Side-chain changes in a nanobody modelled against a bacterial four-helix bundle

The starting design was a 119-residue nanobody that sat with all three CDR loops and part of its framework against the target, a bacterial four-helix bundle protein of the ClbS/DfsB family.

Target sequence: MVLQEIIDDIHALKEDLESYERKYGVLSETFYESYINGEAPEDENWVLDWSDWAGAYKIWLRRQEQYRETIS

Starting nanobody: QVQLQESGGGLVQAGGSLRLSCAASGYTDGILLTAWYRQAPGKEREFVAAIFELGVLYYADSVKGRFTISRDNAKNTVYLQMNSLKPEDTAVYYCAADVLGEHPVLEYWGQGTQVTVSS

All structures and binding outcomes here were computed, not measured: a model predicted each interface and judged it. Residues are numbered sequentially along each chain, not by an antibody scheme.

The nanobody's CDR2 lay along the target from Tyr35 to Trp50, a stretch of helix and loop. Binder residues Leu33, Phe47, Phe52 and Tyr58 gathered around target Val47, while CDR3 ran along the target's helix from Ser51 to Arg63 and reached across to its Asp9 and Leu13. Each variant was made from the best design so far, the incumbent, and compared with it.

Leu54→Asn, in CDR2, scored below the starting design. The leucine had rested against target Ile36, whereas the asparagine hydrogen-bonded to the backbone of target Tyr35. Binder His103 and Val105 also lost packing in CDR3. The new bond apparently did not repay the loss of nonpolar contact.

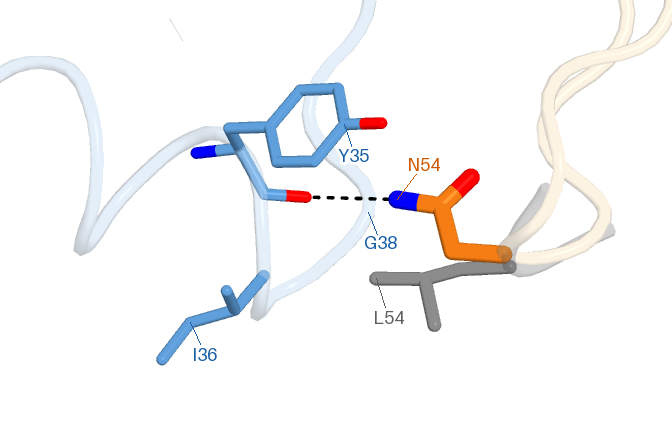
Leu54→Asn beside target Tyr35, Ile36 and Gly38, with the old side chain in gray, the new one in orange and target residues in blue. Each close-up shows one of several predicted models, with close polar atoms joined by dashes; a bond that most other predictions lack is treated as absent in the text.

Ala50→Glu, also in CDR2, came out far behind in the prediction. The alanine had only grazed target Val47, and the variant could not be placed reliably on the target. A long, charged side chain may have had neither room nor a polar partner beside that valine.

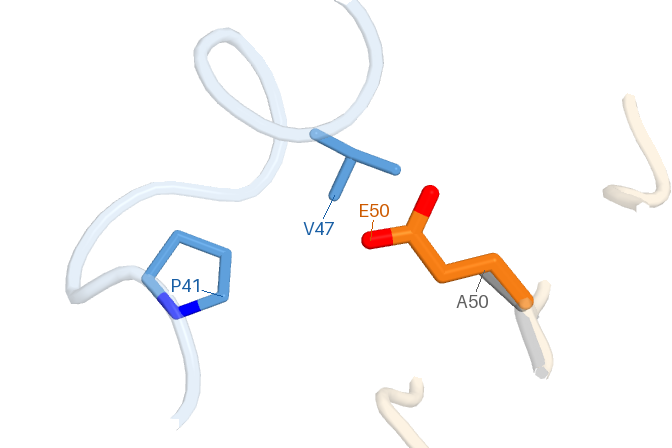
Ala50→Glu, laid onto the earlier design's pose, near target Pro41 and Val47.

With His103→Met, in CDR3, predicted binding was greatly reduced. The histidine had hydrogen-bonded to target Asp9 and packed against that residue, Leu13 and Ile59. No trustworthy pose emerged with methionine. Its side chain offers nonpolar surface but cannot donate a hydrogen bond, so the polar link or the ring's shape probably mattered.

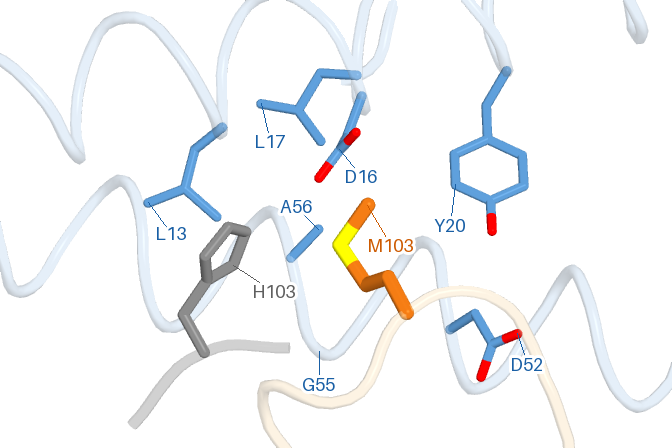
His103→Met, laid onto the earlier design's pose, among target Leu13, Asp16, Leu17, Tyr20 and Asp52.

Tyr58→Trp, in CDR2, underperformed in silico. The tyrosine had lain against target Pro41, Asp43, Glu44 and Val47, with a hydrogen bond to the backbone of Glu44. Tryptophan lost that bond but kept the packing and extended it to target Ala40 and Glu42. Touching more of the loop was no advantage, perhaps because the larger ring fitted it awkwardly.

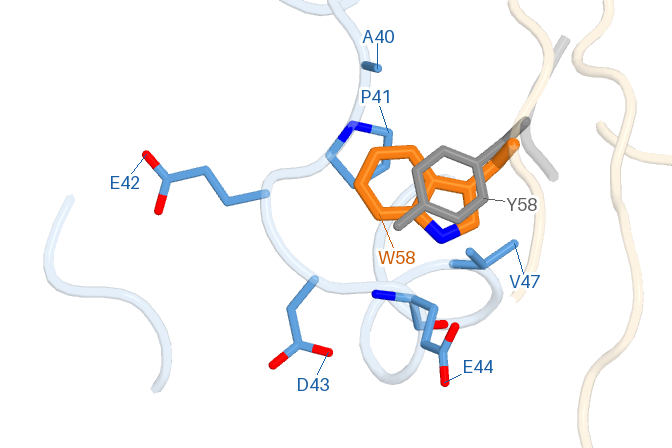
Tyr58→Trp against target Ala40 through Glu44 and Val47.

The CDR2 variant Phe52→Met was expected to be a weaker binder. The phenyl ring had met target Tyr35, Pro41, Val47 and Trp50, of which methionine retained only Tyr35. Binder Leu32 also parted from target Ser51. A slim, flexible chain seemed unable to cover this hydrophobic patch as the broad ring had.

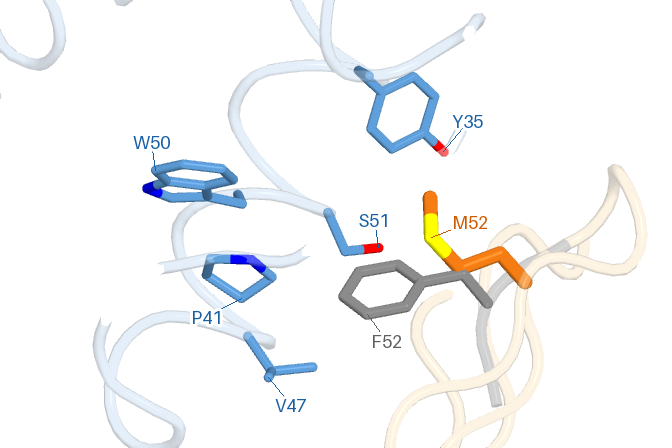
Phe52→Met with target Tyr35, Pro41, Val47, Trp50 and Ser51.

Leu33→Val, in CDR1, scored below the incumbent. Leucine had reached target Val47 and Ser51, but valine, shorter by a carbon, reached only the serine. The lost hydrophobic contact was a plausible cost in this design.

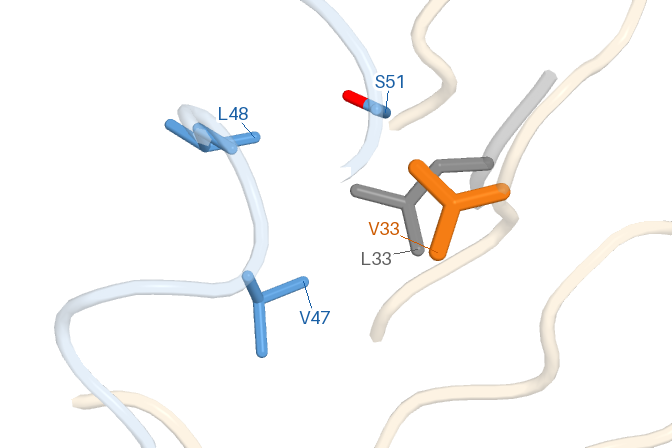
Leu33→Val near target Val47, Leu48 and Ser51.

Asp98→Leu, in CDR3, outperformed the starting design in silico and became the incumbent. The aspartate had hydrogen-bonded to target Ser51, but it had also held a negative charge close to target Asp52. Leucine packed against target Leu48, Ser51 and Asp52. Elsewhere, the binder's framework Tyr37 gained contact with target Leu48, while binder Phe52 drew away from target Tyr35 and Trp50. Relief of the charge repulsion probably outweighed the lost hydrogen bond.

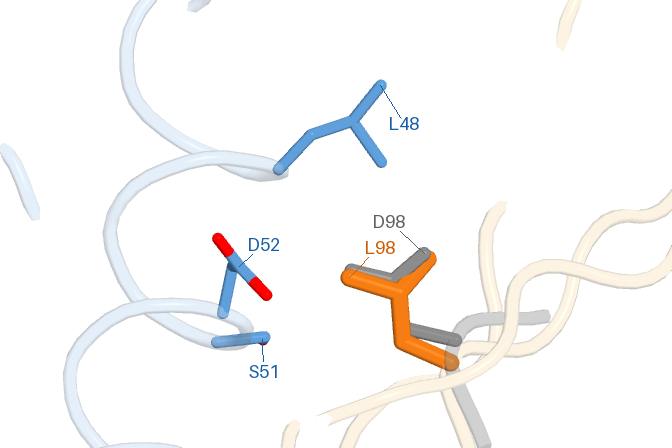
Asp98→Leu beside target Leu48, Ser51 and Asp52.

Leu54→Asn was tried again with Leu98 in place, and predicted binding was again reduced. Contact with target Ile36 was exchanged, as before, for a hydrogen bond to the backbone of target Tyr35. Nothing was lost elsewhere this time, which strengthened the inference that the leucine's own packing was useful.

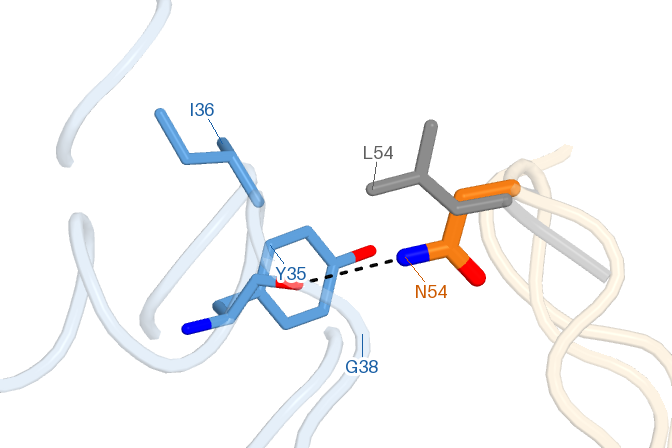
Leu54→Asn with target Tyr35, Ile36 and Gly38.

Leu33→Glu scored far below the incumbent. The model found no dependable arrangement of the complex, so no new contacts could be read. Where leucine had lain against target Val47 and Ser51, a carboxylate would probably have had to shed water with no positive partner to compensate.

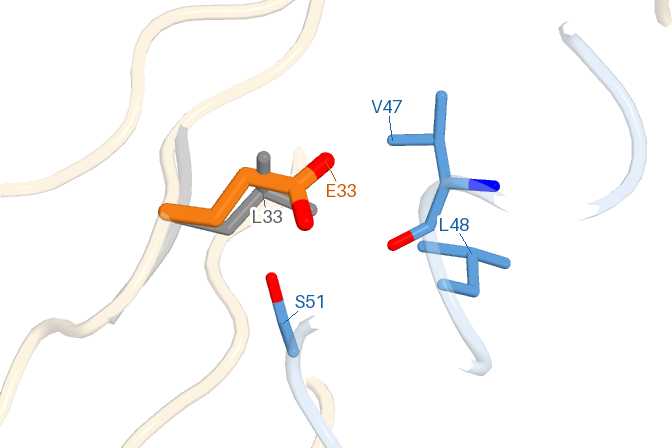
Leu33→Glu, laid onto the earlier design's pose, near target Val47, Leu48 and Ser51.

Tyr58→Phe left predicted binding essentially unchanged, and the tyrosine stayed. Removing the hydroxyl removed the hydrogen bond to the backbone of target Glu44, but the ring still met target Asp43, Glu44 and Val47 and now touched Pro41. The bond therefore looked dispensable, and its loss was unlikely to explain the earlier tryptophan result.

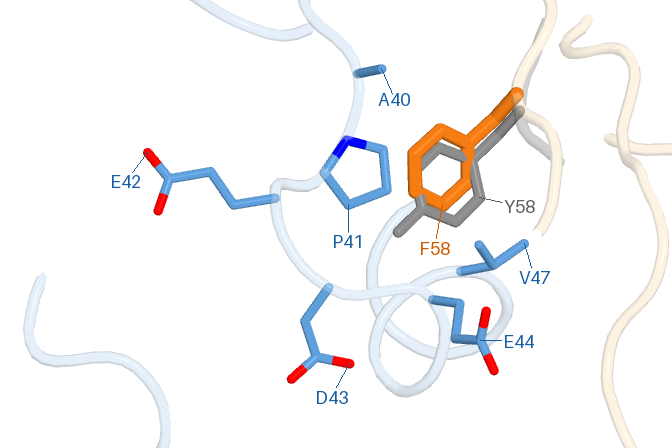
Tyr58→Phe against target Ala40 through Glu44 and Val47.

Pro104→Arg, in CDR3, came out far ahead in the prediction and was carried forward with Leu98. The proline had made no consistent contact with the target, and the arginine merely brushed target Ile59, so direct contacts did not explain the gain. A positive charge may have suited this acidic target, or removing proline's backbone constraint may have let the loop settle better. The variant could not separate these possibilities.

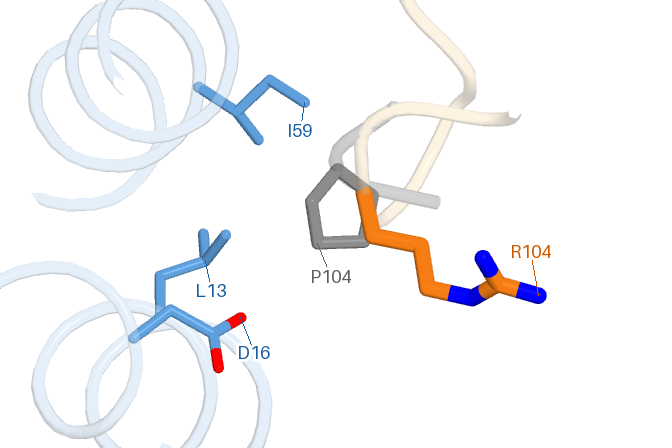
Pro104→Arg near target Leu13, Asp16 and Ile59.

Gly101→Tyr, in the same loop, was expected to be a much weaker binder than the new incumbent. Glycine had lightly touched target Ile59, and tyrosine found no lasting partner. The losses appeared next door: binder Glu102 gave up its backbone hydrogen bond to target Arg63, and binder His103 its bond to target Asp9. Glycine can adopt backbone angles that other residues resist, and it may have allowed the turn that positioned these neighbours.

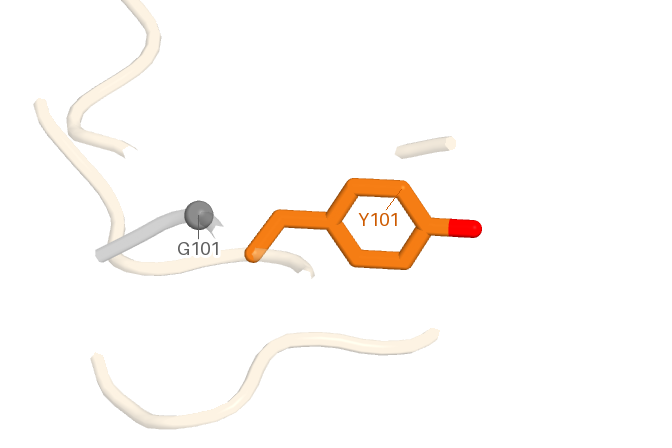
Gly101→Tyr, with no target residue close enough to be drawn.

Tyr58→Phe, repeated in the design carrying Arg104, scored about level with the incumbent and was not kept. Either ring packed against target Asp43, Glu44 and Val47. Once more, the hydroxyl's bond to the target backbone seemed to add little.

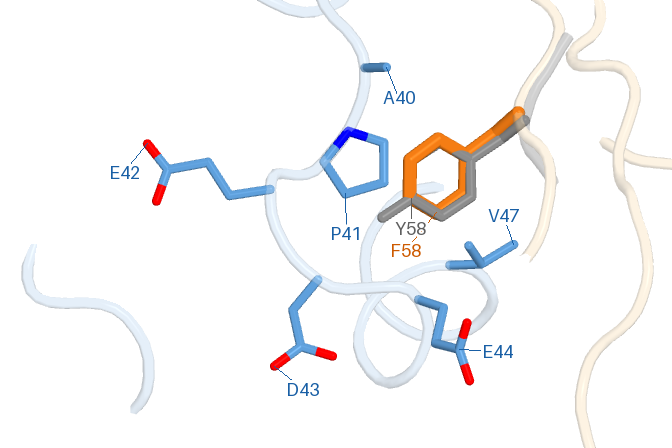
Tyr58→Phe beside target Ala40 through Glu44 and Val47.

When Leu33→Val was repeated, predicted binding was about unchanged, and leucine was retained. Valine again kept target Ser51 and lost target Val47, so these contacts did not explain why the earlier penalty had gone. The changes since adopted in CDR3 may have made the interface less dependent on this side chain's reach.

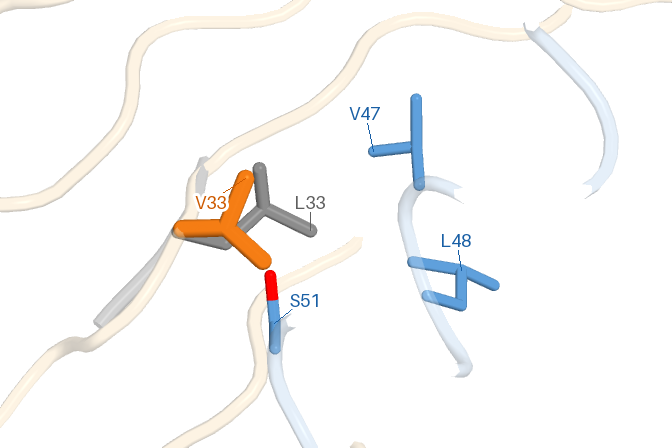
Leu33→Val with target Val47, Leu48 and Ser51.

Leu98→Tyr underperformed the incumbent in silico. Tyrosine met the same target residues as leucine, namely Leu48, Ser51 and Asp52, so no missing contact accounted for the result. The larger, rigid ring may have sat less comfortably against the helix.

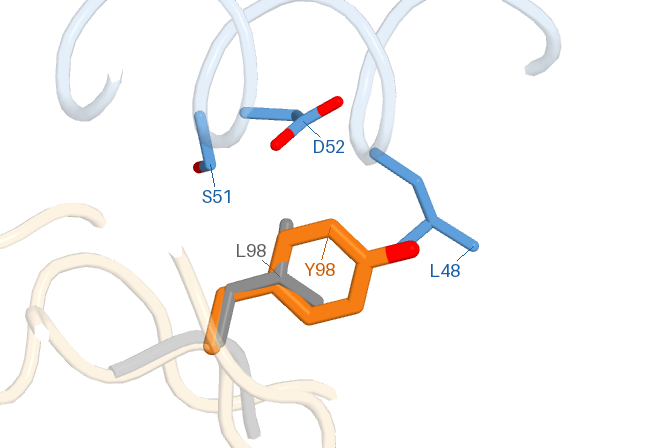
Leu98→Tyr against target Leu48, Ser51 and Asp52.

Val105→Asn, in CDR3, came out behind in the prediction. Valine had packed against target Asp52 and Gly55. Asparagine kept the glycine contact and hydrogen-bonded to the side chain and backbone of that aspartate. Binder Phe52 and Leu54 gained some packing, but binder Leu98 lost target Leu48. Since an amide must give up bonds to water to form them at an interface, the new bonds may have been worth less than the packing they replaced.

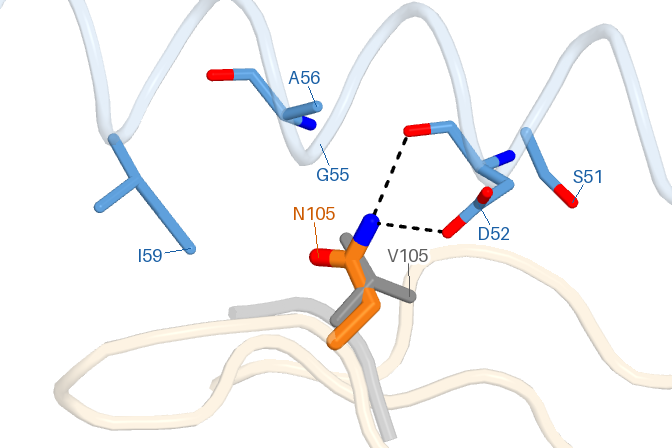
Val105→Asn among target Ser51, Asp52, Gly55, Ala56 and Ile59.

Tyr58→Met roughly matched the incumbent in silico and did not replace it. Methionine lay against target Pro41, Glu44 and Val47, without the backbone hydrogen bond or the contact with target Asp43. This position thus appeared to need neither a hydroxyl nor a ring, provided the side chain could pack and was less bulky than tryptophan.

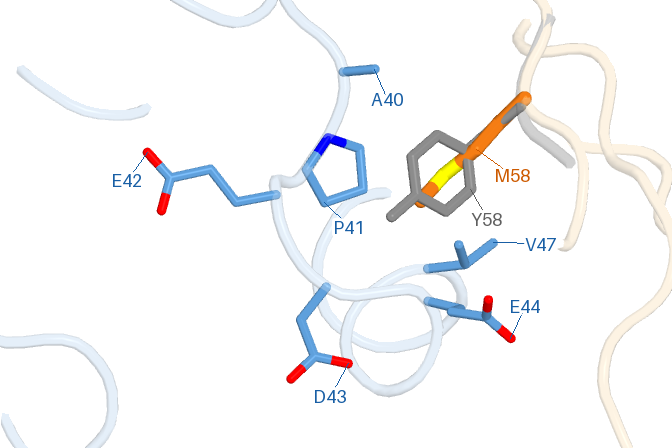
Tyr58→Met near target Ala40 through Glu44 and Val47.

With Leu98→Asn, predicted binding was about the same, and leucine stayed. Asparagine traded leucine's packing for hydrogen bonds to target Ser51 and the backbone of target Leu48. Binder Phe52 regained target Tyr35, while binder Tyr58 lost target Val47. Asparagine closely resembles the original aspartate but is neutral, so its parity with leucine suggested that the earlier gain came mainly from removing a negative charge beside target Asp52.

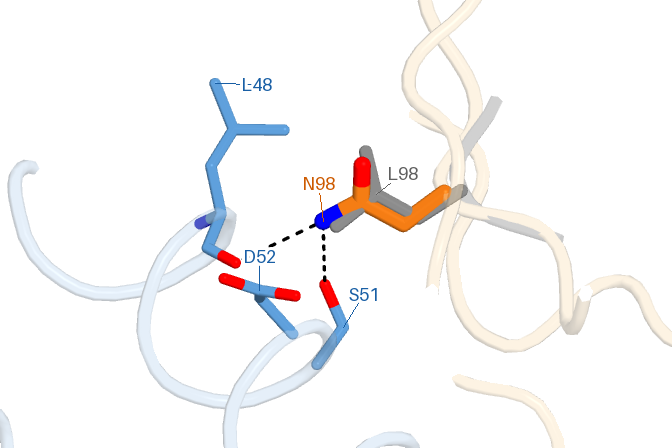
Leu98→Asn with target Leu48, Ser51 and Asp52.

Glu53→Asp, in CDR2, came out about even in the prediction and was not adopted. The shorter acid kept the hydrogen bond to target Tyr35 but lost its packing there and the salt bridge to target Lys58. Binder Phe52 and Leu54 gained contact with target Tyr35, although Phe52 lost target Val47. Either the salt bridge contributed little or the rearranged packing made up for it.

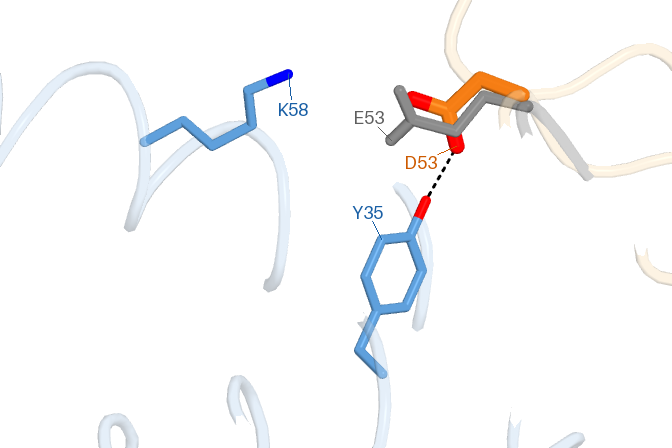
Glu53→Asp beside target Tyr35 and Lys58.

The best design overall carried Asp98→Leu/Pro104→Arg. It was expected to be a far stronger binder than the starting nanobody, and its interface was predicted with confidence.

Final nanobody: QVQLQESGGGLVQAGGSLRLSCAASGYTDGILLTAWYRQAPGKEREFVAAIFELGVLYYADSVKGRFTISRDNAKNTVYLQMNSLKPEDTAVYYCAALVLGEHRVLEYWGQGTQVTVSS

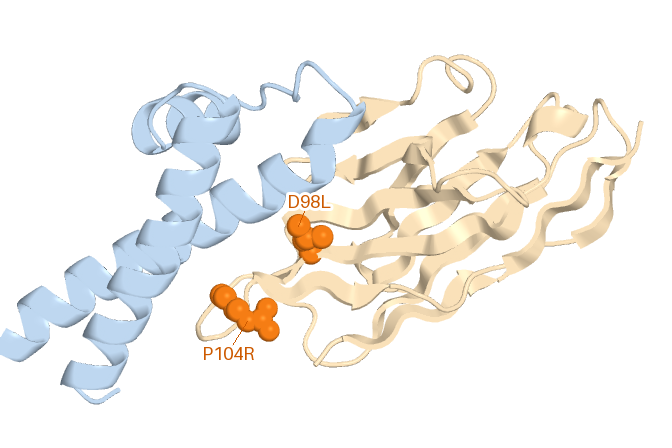
The whole final complex, with the target in pale blue, the binder in pale orange and the side chains that differ from the start as orange spheres.

Against this target, the predictions favored nonpolar cover over its Val47 and Leu48, supplied by binder Leu33, Tyr37, Phe47, Phe52, Tyr58 and Leu98. On the binder, phenylalanine was preferred to methionine at position 52, and leucine was the safest choice at 33, though valine was tolerated once CDR3 had changed. Position 58 accepted tyrosine, phenylalanine or methionine, and 53 accepted either acid. In CDR3, the predictions favored a neutral, medium-sized residue such as leucine or asparagine at 98, glycine at 101, histidine at 103 to meet target Asp9, and arginine over proline at 104, despite its scant direct contact.

They disfavored negative charge at binder positions 33, 50 and 98, tryptophan at 58, and tyrosine at 98 or 101. They also favored keeping binder Leu54 against target Ile36, and binder Val105 against target Asp52 and Gly55, over exchanging that packing for the hydrogen bonds of an asparagine.